# Fitting an antibody to a Salmonella beta strand repeat

How does an antibody grip a surface that offers so little to hold? This site, on an autotransporter-associated beta strand repeat-containing protein from Salmonella enterica, has no aromatic side chains. Its strands mix valines and leucines with polar residues, and its loops are rich in glycine, serine and aspartate. A binder has to cover small hydrophobic patches while finding partners for the polar groups it takes away from water.

The target sequence: MVKSGDDVLTLSGANSYSGGSLISGGTLVATNVEALGTGDVTNNAVLELNTGGTFDNAISGSGQVVKSGDETLTLSGANSYTGGTLISG

The starting antibody Fv: VH: QVQLVQSGAEVKKPGASVKVSCKAFGYTFTDFSIHWVRQAPGQGLEWVGWINTMQGITNYAQKFQGRVTMTRDTSISTAYMELSRLRSDDTAVYYCARFGISDEHQTIWGQGTMVTVSS VL: DIQMTQSPSSVSASVGDRVTIACRASESILALLNWYQQRPGKAPQLLIYAANTLYSGVPSRFSGSGSGTDFTLTINSLQPEDFATYYCQQDIIFPYTFGGGTKLEIK

A model of the two together, with the target as the first chain:
Amino acid sequence: MVKSGDDVLTLSGANSYSGGSLISGGTLVATNVEALGTGDVTNNAVLELNTGGTFDNAISGSGQVVKSGDETLTLSGANSYTGGTLISG
Amino acid sequence: QVQLVQSGAEVKKPGASVKVSCKAFGYTFTDFSIHWVRQAPGQGLEWVGWINTMQGITNYAQKFQGRVTMTRDTSISTAYMELSRLRSDDTAVYYCARFGISDEHQTIWGQGTMVTVSS
Amino acid sequence: DIQMTQSPSSVSASVGDRVTIACRASESILALLNWYQQRPGKAPQLLIYAANTLYSGVPSRFSGSGSGTDFTLTINSLQPEDFATYYCQQDIIFPYTFGGGTKLEIK
Repeated sequence: MVKSGDDVLTLSGANSYSGGSLISGGTLVATNVEALGTGDVTNNAVLELNTGGTFDNAISGSGQVVKSGDETLTLSGANSYTGGTLISG
Repeated sequence: QVQLVQSGAEVKKPGASVKVSCKAFGYTFTDFSIHWVRQAPGQGLEWVGWINTMQGITNYAQKFQGRVTMTRDTSISTAYMELSRLRSDDTAVYYCARFGISDEHQTIWGQGTMVTVSS
Repeated sequence: DIQMTQSPSSVSASVGDRVTIACRASESILALLNWYQQRPGKAPQLLIYAANTLYSGVPSRFSGSGSGTDFTLTINSLQPEDFATYYCQQDIIFPYTFGGGTKLEIK
């Protein structure tokens, strides 16, 4: 799955695709730890995780990861992203 | 109608600062990021930076690091770009833009703001 | 940063001609390549996104192709209003970068 453009896209359902995700513009908001399937995530813009539980996809790329919402989230993937993490909630 | 309306032309001396505004109409401002792109007279397009309007997260082209600040005021749906320590080679038209790449979300450019830096 | 190289820098053609403009990225950008038209004194206008997808309201004489590093904009049956400068732009990673532009002159 490729997310481009300046829009905020919210994914709230569980997904099962295994081909990975690329975020190249705007913001992708996941409200479910399974919203990005099972493949690796390359985030070059903003990935917002507004959910609790365990997010086990490996995250790479130069963009920021934002944790939002009140629930506790564990990042358990083999992460290598360089854009930093912002906690907003 | 969806549009971005920018502040008017500016004439500045070297060493001064300029702050250009970009007001959004016809859509929910925090649903889209804003880019700033400039074009010197007779030259091509140059990306200056980008701001996520909900969180205020920014990314600037390396040549502008330390001189540019991008902000927004969500209460009035307005993005700002401030460029400090102006030089004559900062003379350009500065555009704000929303890059909507799907058929559902349009690409919109502001009308441009001419900034002239002269002694 | 990803460098975008456009060729030619200018082209002169007659109404009704087919014109092809090339754009090359310094590394793979998949299909994340946009084409813009800019008329003198105006803001750029999106023509093509995702390498080959026609933006809404753009005449069908415009088309795009390519993936990876090599991309092409084609204008079929050139019209007088197509006199403009054309830019490619990658949107895979910040900083977004533009090609140097191709000025199209119509005789």

All structures and binding effects here are model predictions, so experiments might tell a different story. Antibody residues are marked VH or VL and numbered sequentially along each chain. Each variant is compared with the parent sequence, meaning the best design at that point.

## 1. VL A31F

VL A31, in CDR-L1, makes no consistent contact with the target. Does a phenylalanine here make the antibody stick better?

No, predicted binding stays roughly where it was, and the parent sequence keeps alanine. The ring does reach target V2, but a contact at the rim of the interface may bury too little surface to matter.

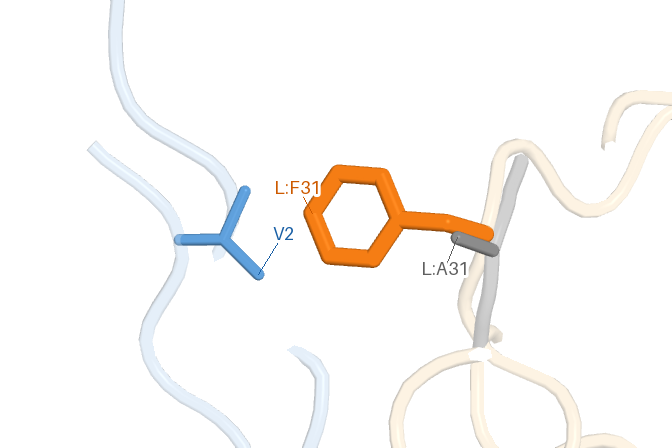
VL A31F is shown with the old side chain in gray, the new one in orange and target V2 in blue. In every panel, a dashed line is a polar contact in that particular model; the description keeps to bonds found in a majority of the models.

## 2. VL L32T

Next along CDR-L1, VL L32 rests against target V2. With threonine in its place, does the antibody bind more or less avidly?

Far less avidly, the prediction suggests, so leucine stays. The variant cannot be placed on the target with confidence, which leaves no new contacts to read. Threonine is shorter and more polar, and probably covers the valine poorly.

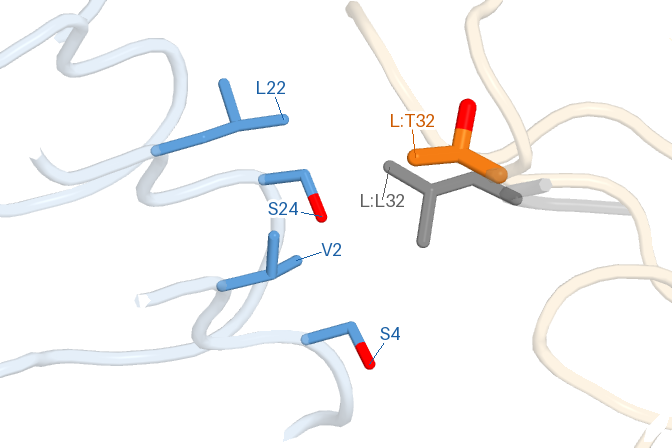
VL L32T is shown with target V2, S4, L22 and S24.

## 3. VL Y96F

In CDR-L3, VL Y96 hydrogen bonds to the backbone of target S24. Is the phenylalanine variant a poorer binder than the parent sequence?

Yes, it is predicted to be far poorer, and tyrosine is kept. No reliable bound structure emerges. Since the substitution removes only the hydroxyl, the hydrogen bond to the target backbone is likely an important anchor.

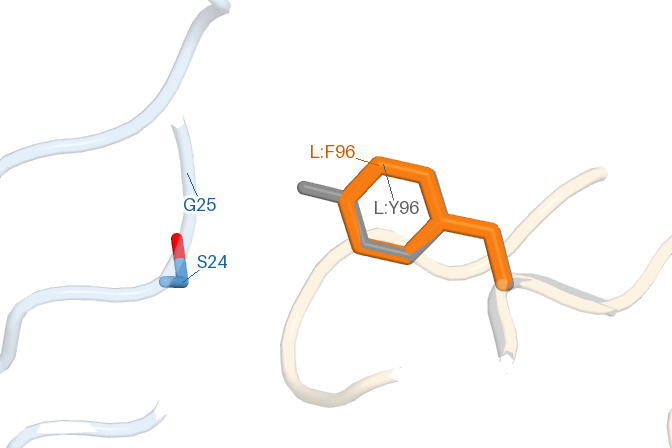
VL Y96F is overlaid on the parent's pose, beside target S24 and G25.

## 4. VH S33G

VH S33, in CDR-H1, lies against target D6, and their backbones share a hydrogen bond. True or false: glycine here makes a weaker binder.

False; computed binding barely shifts, and serine remains. Glycine keeps the backbone bond but gives up the packing. Elsewhere, VH W50 gains a hydrogen bond to target D6 and contact with target G26, while VL F94 meets target A45. These gains may offset the loss.

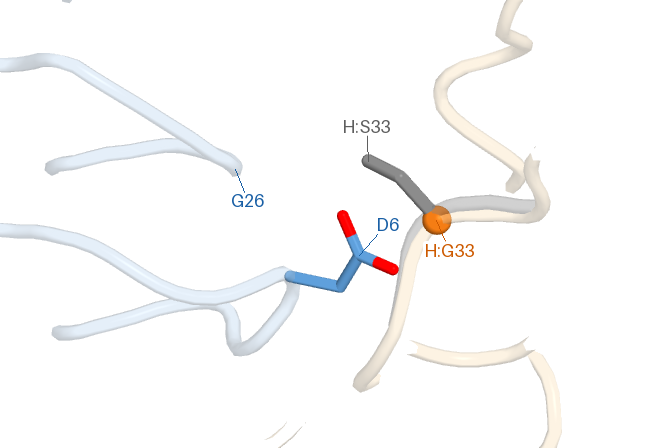
VH S33G is shown with target D6 and G26.

## 5. VH D31N

VH D31, also in CDR-H1, pairs its backbone with that of target V8. Does swapping it for neutral asparagine tighten the grip?

No, modelled binding is about the same, and aspartate stays. The backbone hydrogen bond persists, presumably because it does not depend on the side chain's charge.

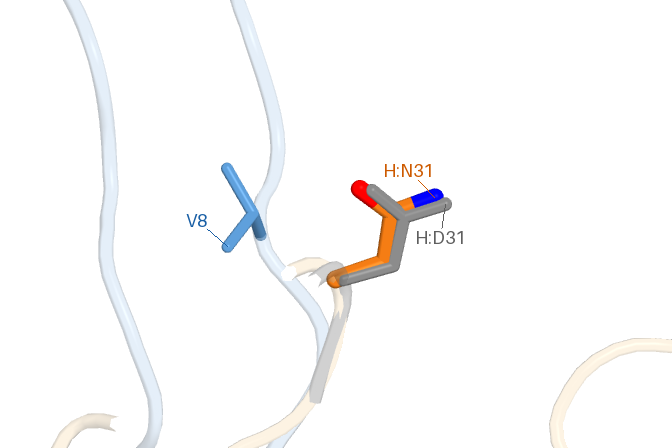
VH D31N is shown with target V8.

## 6. VL L32H

This substitution puts histidine in place of VL L32, the CDR-L1 leucine against target V2. Does the antibody now bind more or less avidly?

Much less avidly, according to the prediction, and the parent sequence stands. The complex is too uncertain to assign contacts. Histidine has plenty of bulk, but a flat, polar ring is probably a poor stand-in for leucine against a valine.

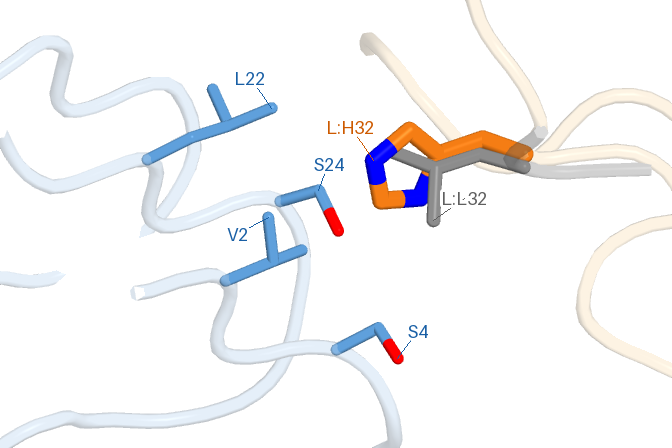
VL L32H is overlaid on the parent's pose, with target V2, S4, L22 and S24.

## 7. VL L32I

Isoleucine matches the size and hydrophobic character that VL L32 brings to target V2. Is this variant a poorer binder than the parent sequence?

Yes, far poorer in the prediction, so leucine is retained. Again there is no trustworthy pose. Isoleucine branches closer to the backbone, which suggests that the position depends on leucine's particular shape and that hydrophobicity alone is not enough.

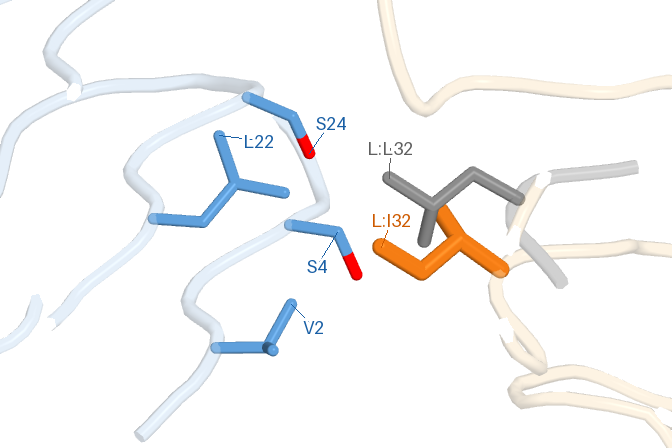
VL L32I is shown with target V2, S4, L22 and S24.

## 8. VH Q55H

VH Q55, in CDR-H2, only grazes target E48 and S88. True or false: histidine here weakens binding.

False, the antibody becomes a stronger predicted binder, and VH Q55H joins the parent sequence. Histidine hydrogen bonds to target E48 and lies against target V66 and L86. Its ring seems to suit this mixed patch, offering a nitrogen to the carboxylate and a flat face to the hydrophobic side chains.

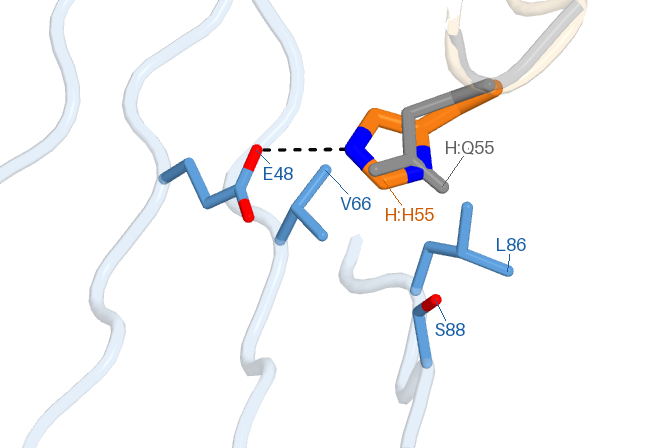
VH Q55H is shown with target E48, V66, L86 and S88.

## 9. VL I93L

In CDR-L3, VL I93 leans on target N44. Does leucine help the antibody stick better?

No, predicted binding holds about level, and isoleucine stays. Leucine makes the same contact. Unlike VL position 32, this one appears to accept either branching pattern, so how conservative a swap is depends on where it sits.

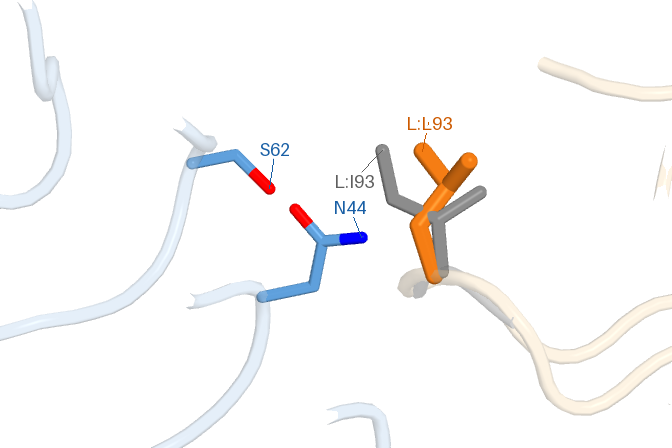
VL I93L is shown with target N44 and S62.

## 10. VH D31N

With VH H55 now in the parent sequence, VH D31 still bonds to target V8 backbone to backbone. Does asparagine make binding more or less avid in this setting?

Apparently neither; computed binding looks unchanged, and the substitution is not carried forward. The backbone bond survives, and the change in CDR-H2 seems to have no bearing on this position.

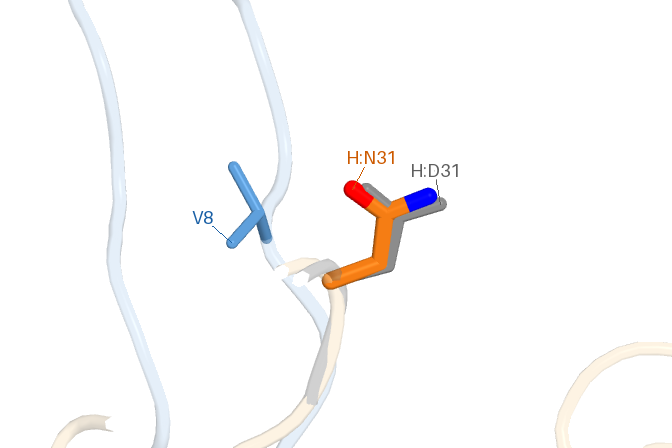
VH D31N appears beside target V8.

## 11. VH M54R

VH M54, in CDR-H2, has no lasting contact with the target. Is the arginine variant a poorer binder than the parent sequence?

No, it is predicted to be a better one, and it becomes the new parent sequence. Arginine forms a salt bridge with target E48 and lies along target V8 and T27, although VH W50 loses contact with target V46. A long side chain that packs on its way to an opposite charge plausibly outweighs that loss.

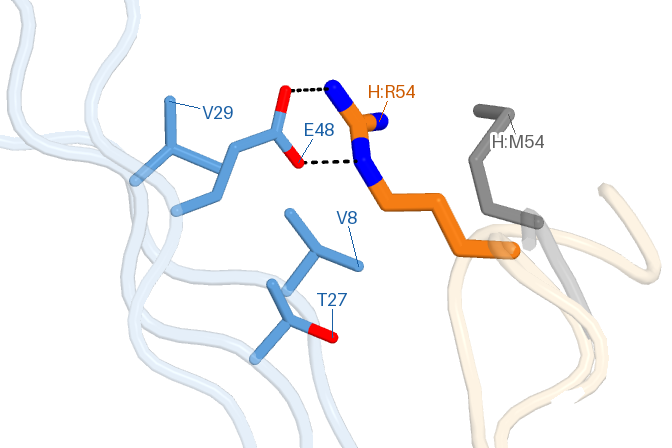
VH M54R is shown with target V8, T27, V29 and E48.

## 12. VH R54Y

VH R54 now touches target V8 and T27 and pairs with the charge of target E48. True or false: replacing it with tyrosine makes a weaker binder.

True, modelled binding weakens, and arginine is kept. Tyrosine only brushes target E48. Although large and able to hydrogen bond, it reproduces neither the salt bridge nor the packing, which likely explains the drop.

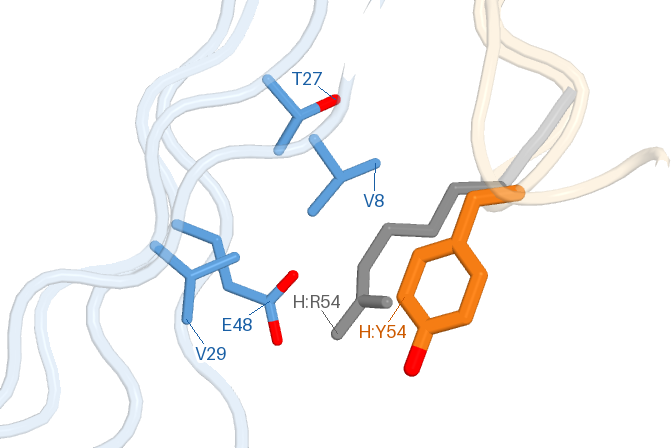
VH R54Y is shown with target V8, T27, V29 and E48.

## 13. VH I101Y

In CDR-H3, VH I101 makes only glancing contact with target S4. Does tyrosine make the antibody hold on better?

Yes, predicted binding improves, and VH I101Y enters the parent sequence. The tyrosine settles against target S4 and G5. Such small residues leave the loop's backbone accessible, and a broad ring probably covers it better than a shorter, branched side chain can.

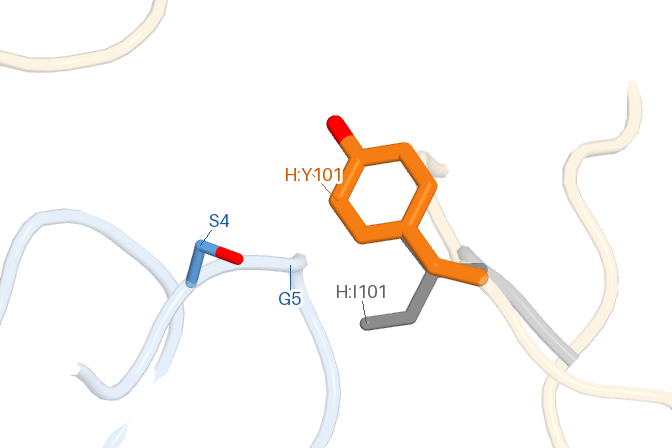
VH I101Y is shown with target S4 and G5.

## 14. VH F99P

VH F99, also in CDR-H3, uses its backbone to hydrogen bond with both the backbone and the side chain of target D6. After a change to proline, is binding more or less avid?

Far less avid, the model suggests, so phenylalanine stays. Proline touches target D6, but those hydrogen bonds are gone. New contacts to that aspartate, packing from VH H35 and a hydrogen bond from VH W50, do not make up the difference. The likely cause is that proline has no backbone NH to donate and also restricts the loop's shape.

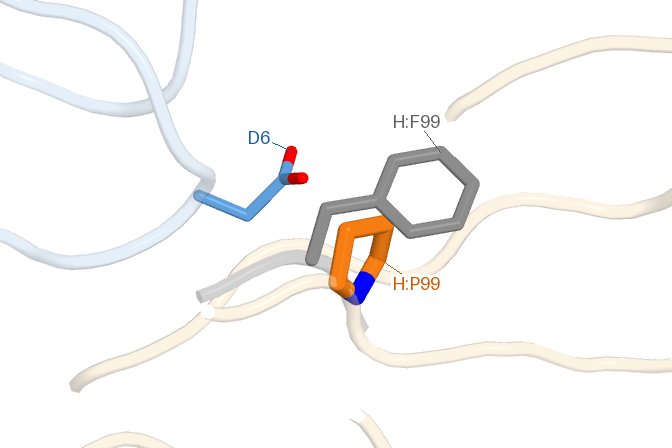
VH F99P is shown with target D6.

## 15. VH D31N

The parent sequence now also carries VH R54 and Y101, and VH D31 retains its backbone bond to target V8. Is the asparagine variant a poorer binder here?

No, it is predicted to be an equivalent binder, and aspartate remains. The same bond forms, which again points to the backbone as the working part of this residue.

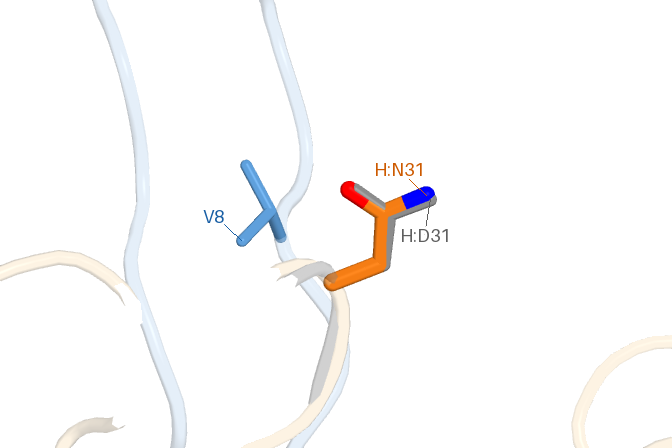
VH D31N is drawn next to target V8.

## 16. VH F32Y

VH F32, in CDR-H1, sits against target D6 and D7. True or false: adding a hydroxyl to make tyrosine weakens binding.

False; predicted binding hardly moves, and phenylalanine is kept. The ring still covers both aspartates, which may be what matters here. VH H105 loses a hydrogen bond to target D7, and the contacts do not explain why that costs so little.

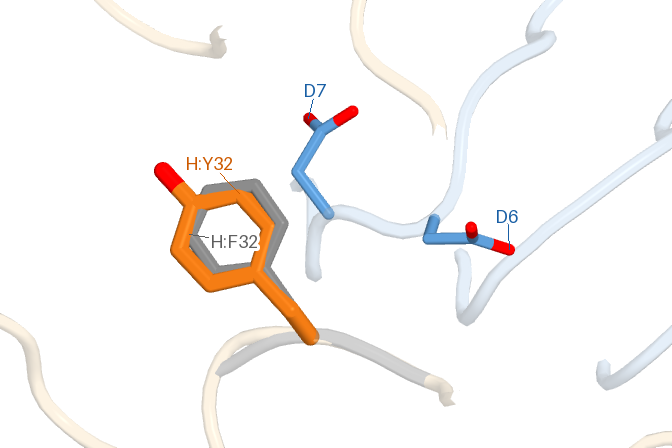
VH F32Y is shown with target D6 and D7.

## 17. VH R54F

In the current parent sequence, VH R54 rests on target T27 and forms its salt bridge with target E48. Does phenylalanine make the antibody stick better?

No, computed binding gets worse, and arginine stays. Phenylalanine finds no stable contact, and VH W50 takes over from VH N52 against target V46. Methionine, tyrosine and phenylalanine all rank below arginine, suggesting that charge and reach count for more than bulk here.

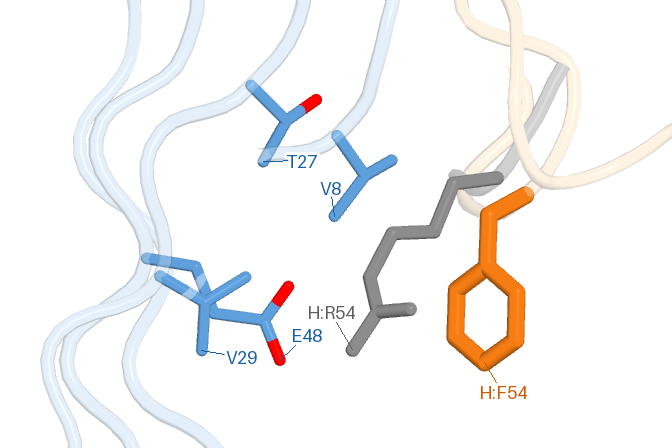
VH R54F is shown with target V8, T27, V29 and E48.

## The best design in the series

The top-ranked design carries VH M54R/Q55H/I101Y. It is predicted to bind far better than the starting antibody, and its interface is modelled with confidence.

Its sequence: VH: QVQLVQSGAEVKKPGASVKVSCKAFGYTFTDFSIHWVRQAPGQGLEWVGWINTRHGITNYAQKFQGRVTMTRDTSISTAYMELSRLRSDDTAVYYCARFGYSDEHQTIWGQGTMVTVSS VL: DIQMTQSPSSVSASVGDRVTIACRASESILALLNWYQQRPGKAPQLLIYAANTLYSGVPSRFSGSGSGTDFTLTINSLQPEDFATYYCQQDIIFPYTFGGGTKLEIK

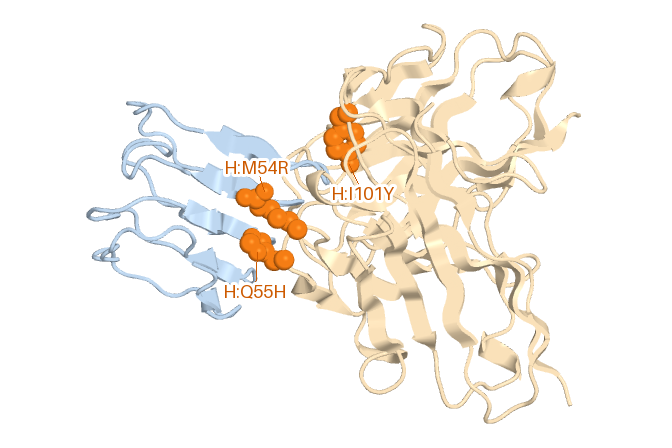
The final complex has the target in pale blue and the antibody in pale orange, with the side chains that differ from the start as orange spheres.

## What this target wants from a binder

On the strands, the predictions favor partners for target E48 that also cover its neighbors: a long, positive arginine at VH 54 and a hydrogen-bonding histidine at VH 55. Nearby, VH N52 bonds to target T27 and VH I57 covers target V46, Q64 and L86, though no variant tests either position.

Along the loop from target S4 to D7, they favor a broad ring such as tyrosine at VH 101 and an intact set of hydrogen bonds around target D6, supplied by VH H35 and the backbones of VH S33 and F99. In VL, the predicted preferences are narrow at two positions: leucine at 32, against target V2, and tyrosine at 96, with its hydroxyl on the backbone of target S24.

There is room for substitution at VH 31, 32 and 33 and at VL 31 and 93, where the changes tried leave predicted binding about level. The changes to avoid, by these predictions, are proline at VH 99, an uncharged aromatic ring in place of VH R54, removal of the VL Y96 hydroxyl, and replacement of VL L32, even with isoleucine.